Student: The target is a bacterial peptidoglycan endopeptidase: MAVFQFKNLMILTSALLFTACSSSSPKPDESKLSSFQIIGVDTTSSEALPLARTYPLEERQTAPFEQRNTAQIYRVDPTQVINTIEENAKRLLGIKYVWGATGPYTYDCSGFTQKIYGSSGIFLPRVSRDQARVGQFVKYENLRRGDMVFFDTKKKRTGIVSHVGIYLGGGNFIHASSAAKKVVIYNFNEKSFYKKRFLWGRRVVKDNYFMASL

The starting minibinder is: MSEEELRKILERHRDFILEMLREYVPENTEEELEEAVEAIISTLAKNAREEGAVTTVRLYFPKSGKIVHVSFKRKDGESKVAMYSENAEDAQ

A model of the two together, with the target as the first chain:
Amino acid sequence: MAVFQFKNLMILTSALLFTACSSSSPKPDESKLSSFQIIGVDTTSSEALPLARTYPLEERQTAPFEQRNTAQIYRVDPTQVINTIEENAKRLLGIKYVWGATGPYTYDCSGFTQKIYGSSGIFLPRVSRDQARVGQFVKYENLRRGDMVFFDTKKKRTGIVSHVGIYLGGGNFIHASSAAKKVVIYNFNEKSFYKKRFLWGRRVVKDNYFMASL
Amino acid sequence: MSEEELRKILERHRDFILEMLREYVPENTEEELEEAVEAIISTLAKNAREEGAVTTVRLYFPKSGKIVHVSFKRKDGESKVAMYSENAEDAQ
């Protein structure tokens, strides 16, 4: 309960928490006046899921401008990021579904997506209904490879997101399924339940990635 | 690997990080961007200890309303930094 307060204050300014014991409005965060604020730091372990490759390569139209540090700088083709996401997701086919699991040996639906996108530096919230608010909204007819797909899989349909997967194109999606008890690929044209329960997609792979290798 | 060793590796990427910040958040001054680069490198050096793991720092820039993502990975003697930006409103 109280542990979370110390964690946050140790990151920002722990001295201010001590004196804010009562009546005043929330203490100003010094980052509100600064030119930037670090809002998160996340690490995705490589131990159980190999990062098959780093980001895709596409040379920028402008040549590299400095040779002294031998770096190659290139714009990352979104297609190559999507290929990596699909490749990493497929490496987990058959991995056991366990509710609440985030890996490396078992996953639930949102833990699976969190791991796969996180391995490409795209960090998602833990639960599927929060993931459903990240990135660009996508209608069913506009789904593309690498989009997340969200469902209401509850018996009584309320429109509340309860499940998530990754669209692979051609009607295919990969997900950690409680019904299948593992990571599987289903197709919307073969699985009418999922097609009827689809709510919307979200596009989180960006087209302004740049990478340097040394 | 120690934080000091990681910092040496990350410093070799300084010019790339700075150049991408200039492109993503041109509203910020050079001094502000140099401060951001130092914060990125320091934070990655403290947190990116596992070889093969991807560590990402996310920065919010109020002048532009953008979030910049900086991801770092090292493996087999190679180091990589990948960056992108997004509007903070789109990150809801």

Tutor: Every structure and binding outcome here is a computational prediction, not an assay result.

Student: The first design mutates the binder with E19→W, E32→K, N47→T and L59→A. E19 has no steady partner, E32 touches target S35, N47 target V41, and L59 target F36 and I38. Could these mutations cost some grip?

Tutor: No, the predicted grip stays about the same, and the start remains our reference. W19 reaches target P64, F65, I73 and F210, K32 and T47 keep the old contacts, and A59 loses its packing. Gain and loss may cancel.

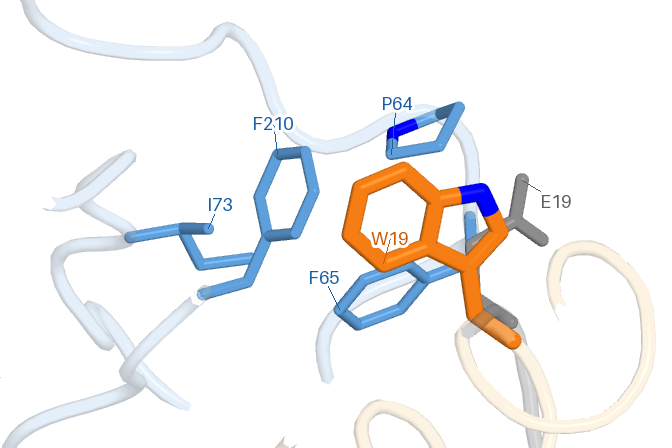
E19→W beside target P64, F65, I73 and F210, with the old side chain gray, the new orange and target residues blue. Only one of the repeated predictions is pictured each time, with dashes for its possible hydrogen bonds; the discussion ignores those that don't recur across predictions.

Student: How do T43→Y, E50→Y and R58→Q affect the thermodynamic favourability of binding? T43 touches target V41, E50 sits near like-charged target E47, and R58 forms a salt bridge with target D42.

Tutor: Predicted favourability goes down. Y43 adds target I38, while Y50 finds no partner. Q58 keeps its backbone bonds but loses the salt bridge, a plausible cost.

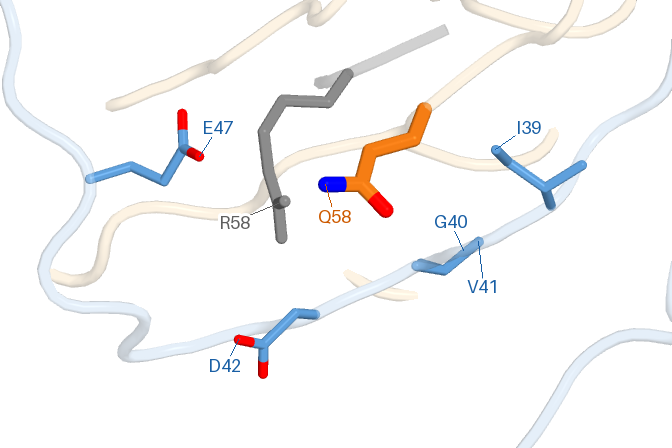
R58→Q beside target I39, G40 and D42.

Student: Rate E23→M, A53→P, T56→S and A82→P. E23 pairs with target R60, A53 grazes target T44, T56 bonds to target D42's backbone, and A82 touches target M211.

Tutor: Most likely harmful, by prediction. No reliable pose emerges, so contacts cannot explain it. Proline lacks a backbone NH and may disrupt both binder strands that pair with the target.

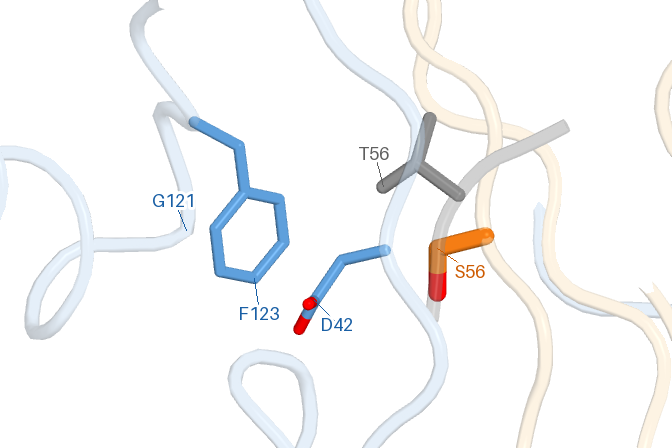
T56→S beside target D42, G121 and F123.

Student: Do H13→F, Y24→Q and S85→A reduce binding? H13 touches target L214, while Y24 and S85 hydrogen-bond to target N208.

Tutor: Yes, they reduce predicted binding. F13 spreads over more surface and Q24 still bonds to target N208, but A85 loses its hydrogen bonds there, perhaps outweighing the added packing.

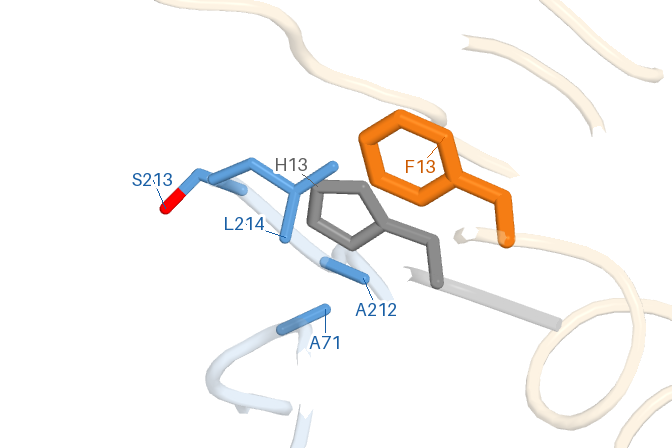
H13→F beside target A71, A212, S213 and L214.

Student: Is E78→D likely to make the binder stickier? E78 only brushes target S213 and L214.

Tutor: No, predicted binding is essentially unchanged, so the reference stays. D78 keeps the charge and just grazes target L214, suggesting a peripheral side chain.

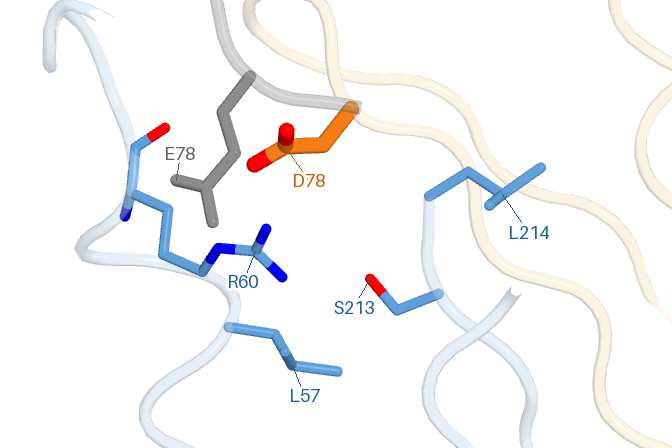
E78→D beside target S213 and L214.

Student: Would the binder bind better or worse after E19→D, L59→R and F61→M? E19 lacks a steady contact, while L59 and F61 rest against target F36.

Tutor: Far worse, the predictions say, with no dependable pose to inspect. Since alanine at binder position 59 is tolerated in the first design, the trouble may be putting arginine's charge into a hydrophobic patch.

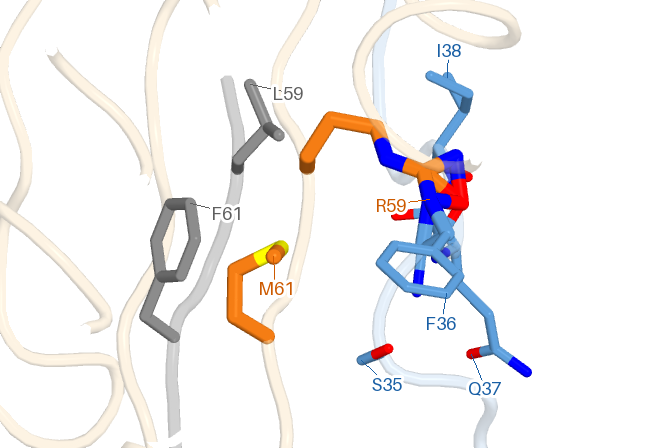
L59→R and F61→M beside target F36 and I38.

Student: Could R12→K, H13→Y, K75→V and K80→R loosen the grip? R12 grazes target L214, H13 rests on it, K75 has no partner, and K80 touches target M211 and S213.

Tutor: No, the predicted grip tightens, and this becomes the reference. K12 settles against target L214, while Y13 covers target A212 through L214 and hydrogen-bonds to the last one's backbone. V75 and R80 show no new contacts. A closer fit around the target's end may explain the gain.

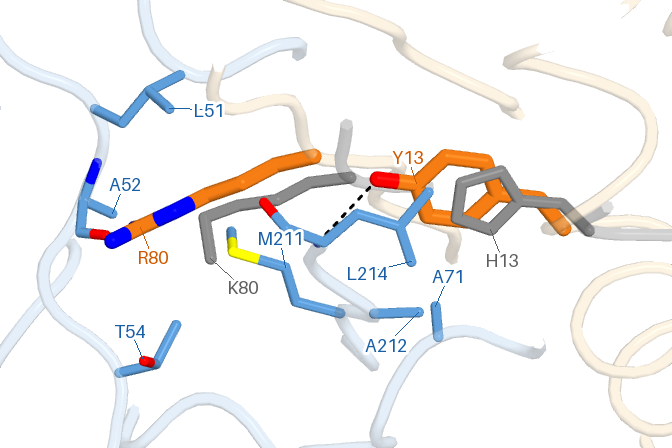
K80→R and H13→Y beside target M211, A212 and L214.

Student: What happens to binding favourability with V37→A, T56→S and A91→L? V37 has no steady contact, T56 bonds to target D42, and A91 brushes target R133.

Tutor: It is about unaffected in the prediction, so none is kept. A37 stays out of contact, S56 retains the backbone bond, and L91 only grazes target G135. Elsewhere, binder L59 loses target I38 and binder S71 loses target G121.

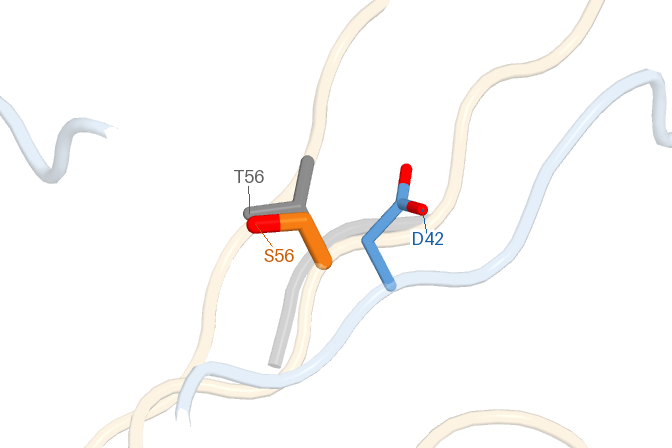
T56→S beside target D42, with the old binder laid onto the new pose.

Student: How would you rate D90→A? D90 shares a backbone hydrogen bond with target G135.

Tutor: Probably harmful to predicted binding. A90 loses that bond and merely skims target R202. Aspartate may hold the binder's loop in a shape that lets the backbones meet.

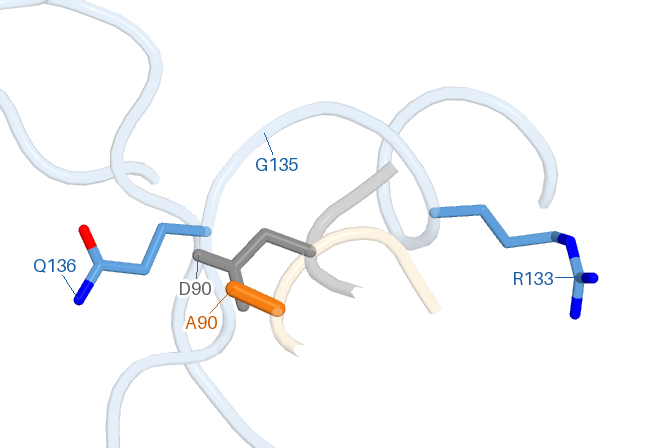
D90→A beside target R133, G135 and Q136.

Student: Do N47→H, K73→F and A91→L reduce binding? N47 touches target V41, K73 grazes target S46, and A91 grazes target R133.

Tutor: No, predicted binding increases, making this the reference. H47 keeps target V41, F73 nestles against target T54, Y55 and S120, and L91 meets target V134. Added nonpolar packing plausibly outweighs the hydrogen bonds lost to target L214.

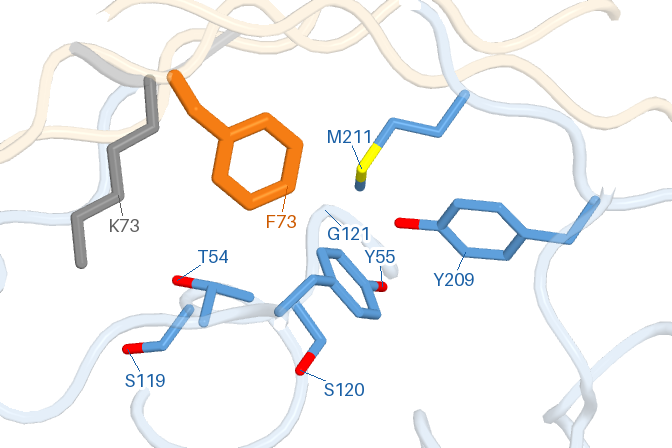
K73→F beside target T54, Y55 and S120.

Student: Are E19→S, Y24→Q and F73→I likely to make it stickier? E19 now touches target F65 and pairs with target R68, Y24 bonds to target N208, and F73 has that new packing.

Tutor: No, it is predicted to be far less sticky. S19 loses both partners, Q24 hardly reaches target N208, and I73 touches only target L51. Losing the salt bridge and two aromatic rings could all contribute.

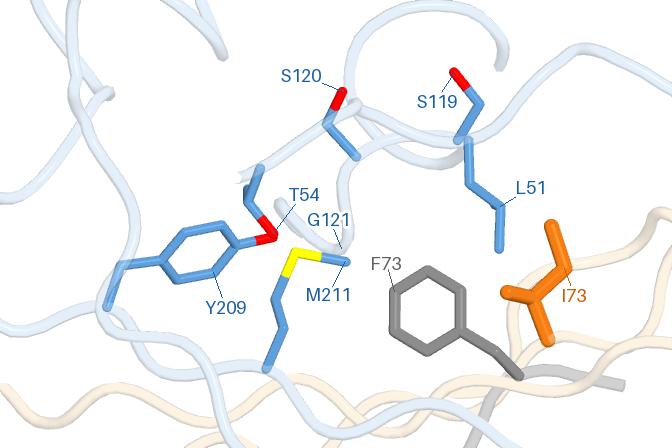
F73→I beside target L51, T54 and S120.

Student: Better or worse after E19→S, N28→L and R80→Y? E19 pairs with target R68, N28 bonds to target S35's backbone, and R80 now bonds to target Y55's backbone.

Tutor: Worse, as modelled. Y80 lies against target A52, M211 and S213, but all those polar interactions vanish, and packing apparently cannot replace them.

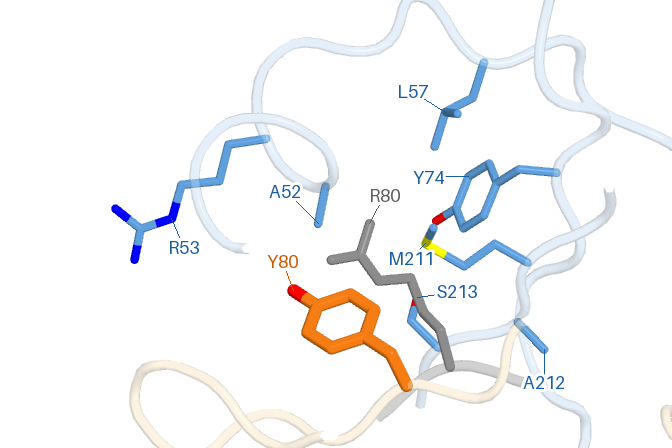
R80→Y beside target A52, M211 and S213.

Student: Could T56→S alone cost some grip? T56 pairs its backbone with target D42.

Tutor: No, the computed grip tightens, and this becomes the reference. S56 keeps that bond, binder F73 gains target L51 and M211, and binder Y84 bonds to target F123's backbone, though some other contacts fade. Dropping a methyl group may let the sheet settle differently. Earlier designs containing this mutation show no gain, so context seems to matter.

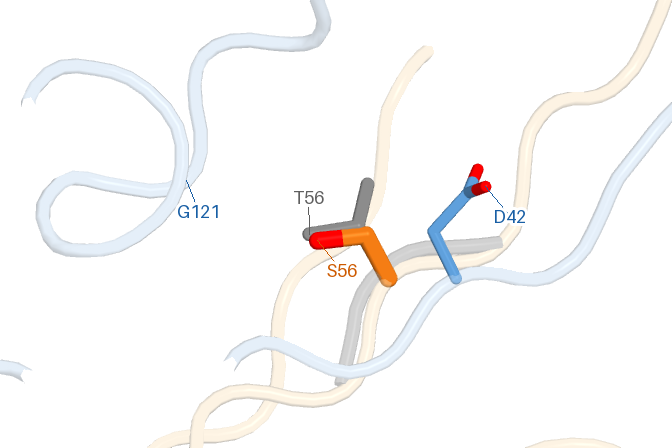
T56→S beside target D42 and G121.

Student: How do R80→Y, M83→L and Q92→E affect favourability? R80 touches target M211 and S213, M83 pairs its backbone with target F210, and Q92 brushes target R133.

Tutor: Predicted favourability drops sharply. Y80 keeps the packing and bonds to target R60, L83 retains the backbone bond, and E92 loses contact. Binder V54, S71 and F73 lose contacts with target S119 through G121, but that hardly explains so large a drop.

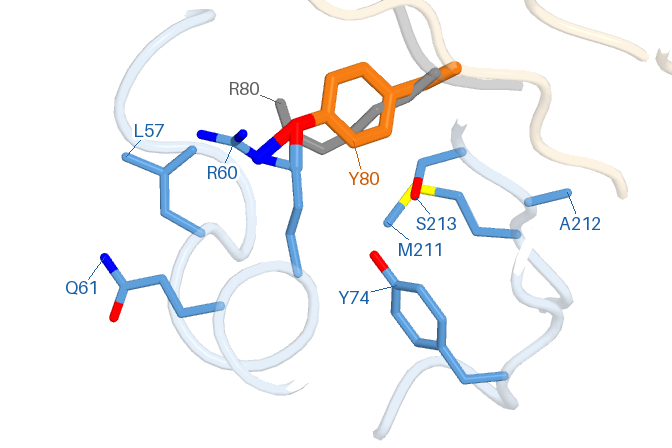
R80→Y beside target R60, M211 and S213.

Student: Rate F73→K, N87→S and L91→A. F73 touches target L51, S120 and M211, N87 has no partner, and L91 touches target V134.

Tutor: Very harmful, the predictions suggest. K73 and A91 only skim the target, and S87 stays out of contact. Undoing two adopted mutations together supports the value of their nonpolar packing without separating their contributions.

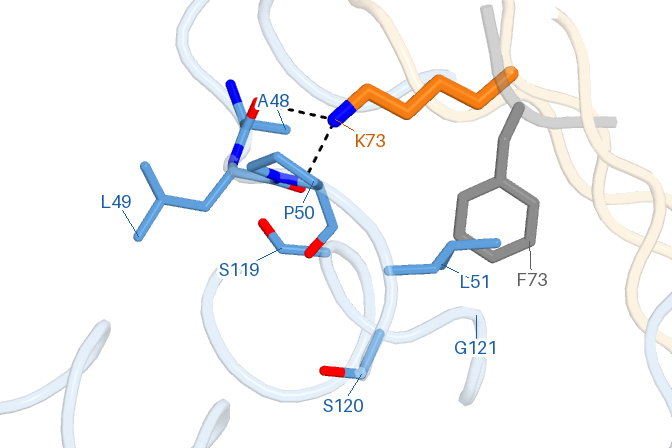
F73→K beside target L49, P50, L51 and S120.

Student: Do F16→T, H47→S, S56→K and S71→T reduce binding? F16 sits among target I73, F210, M211 and A212, H47 touches target V41, and S56 and S71 bond to target D42 and G121 respectively.

Tutor: Yes, predicted binding falls greatly. T16 bonds to target A71's backbone, but its packing shrinks to target I73. S47 and T71 scarcely reach their partners, while K56 keeps its bond and adds target F123. Removing the ring from a hydrophobic patch is one likely cause.

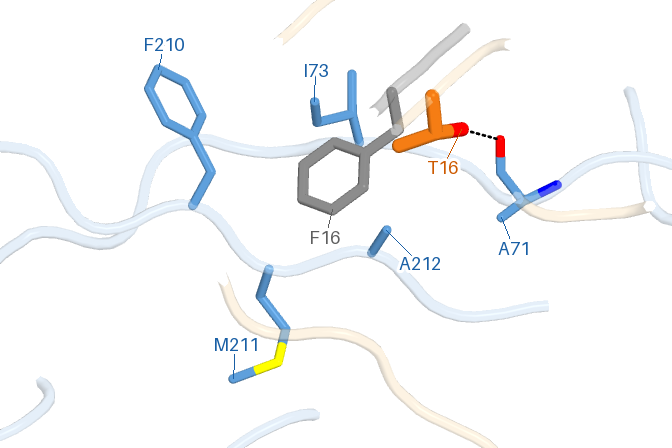
F16→T beside target A71, I73, F210, M211 and A212.

Student: Which design is best overall?

Tutor: The one carrying R12→K, H13→Y, N47→H, T56→S, K73→F, K75→V, K80→R and A91→L, predicted to bind far better than the start: MSEEELRKILEKYRDFILEMLREYVPENTEEELEEAVEAIISTLAKHAREEGAVTSVRLYFPKSGKIVHVSFFRVDGESRVAMYSENAEDLQ

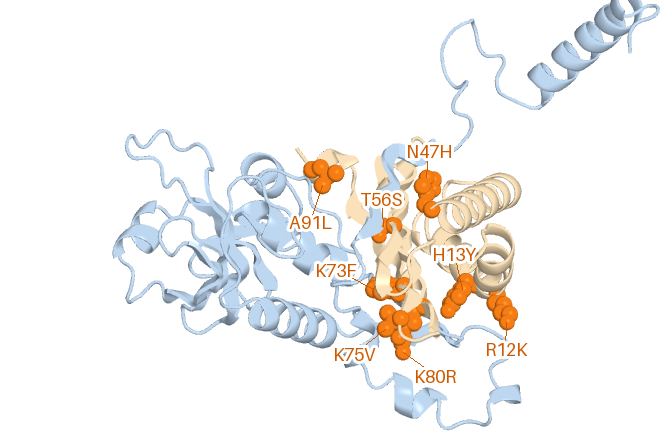
The final complex, with the target pale blue, the binder pale orange and side chains that differ from the start as orange spheres.

Student: What does this target want from a binder?

Tutor: The predictions favor two paired strands, with binder positions 54 to 60 along target Q37 to T44, and binder positions 81 to 85 along target N208 to A212. Around these, they favor aromatic binder residues at 13, 16, 24 and 73, nonpolar ones at 59 and 61 against target F36, and leucine at 91. Among the binder's polar residues, they favor a small serine at 56, R58 opposite target D42, R80, hydrogen-bonding S71 and S85, and D90.

They disfavor proline in the pairing strands, charge at binder position 59, tyrosine at 80 and removing those aromatic rings. Of these preferences, only S56 and D90 rest on single mutations. The others are inferred from contacts and grouped changes.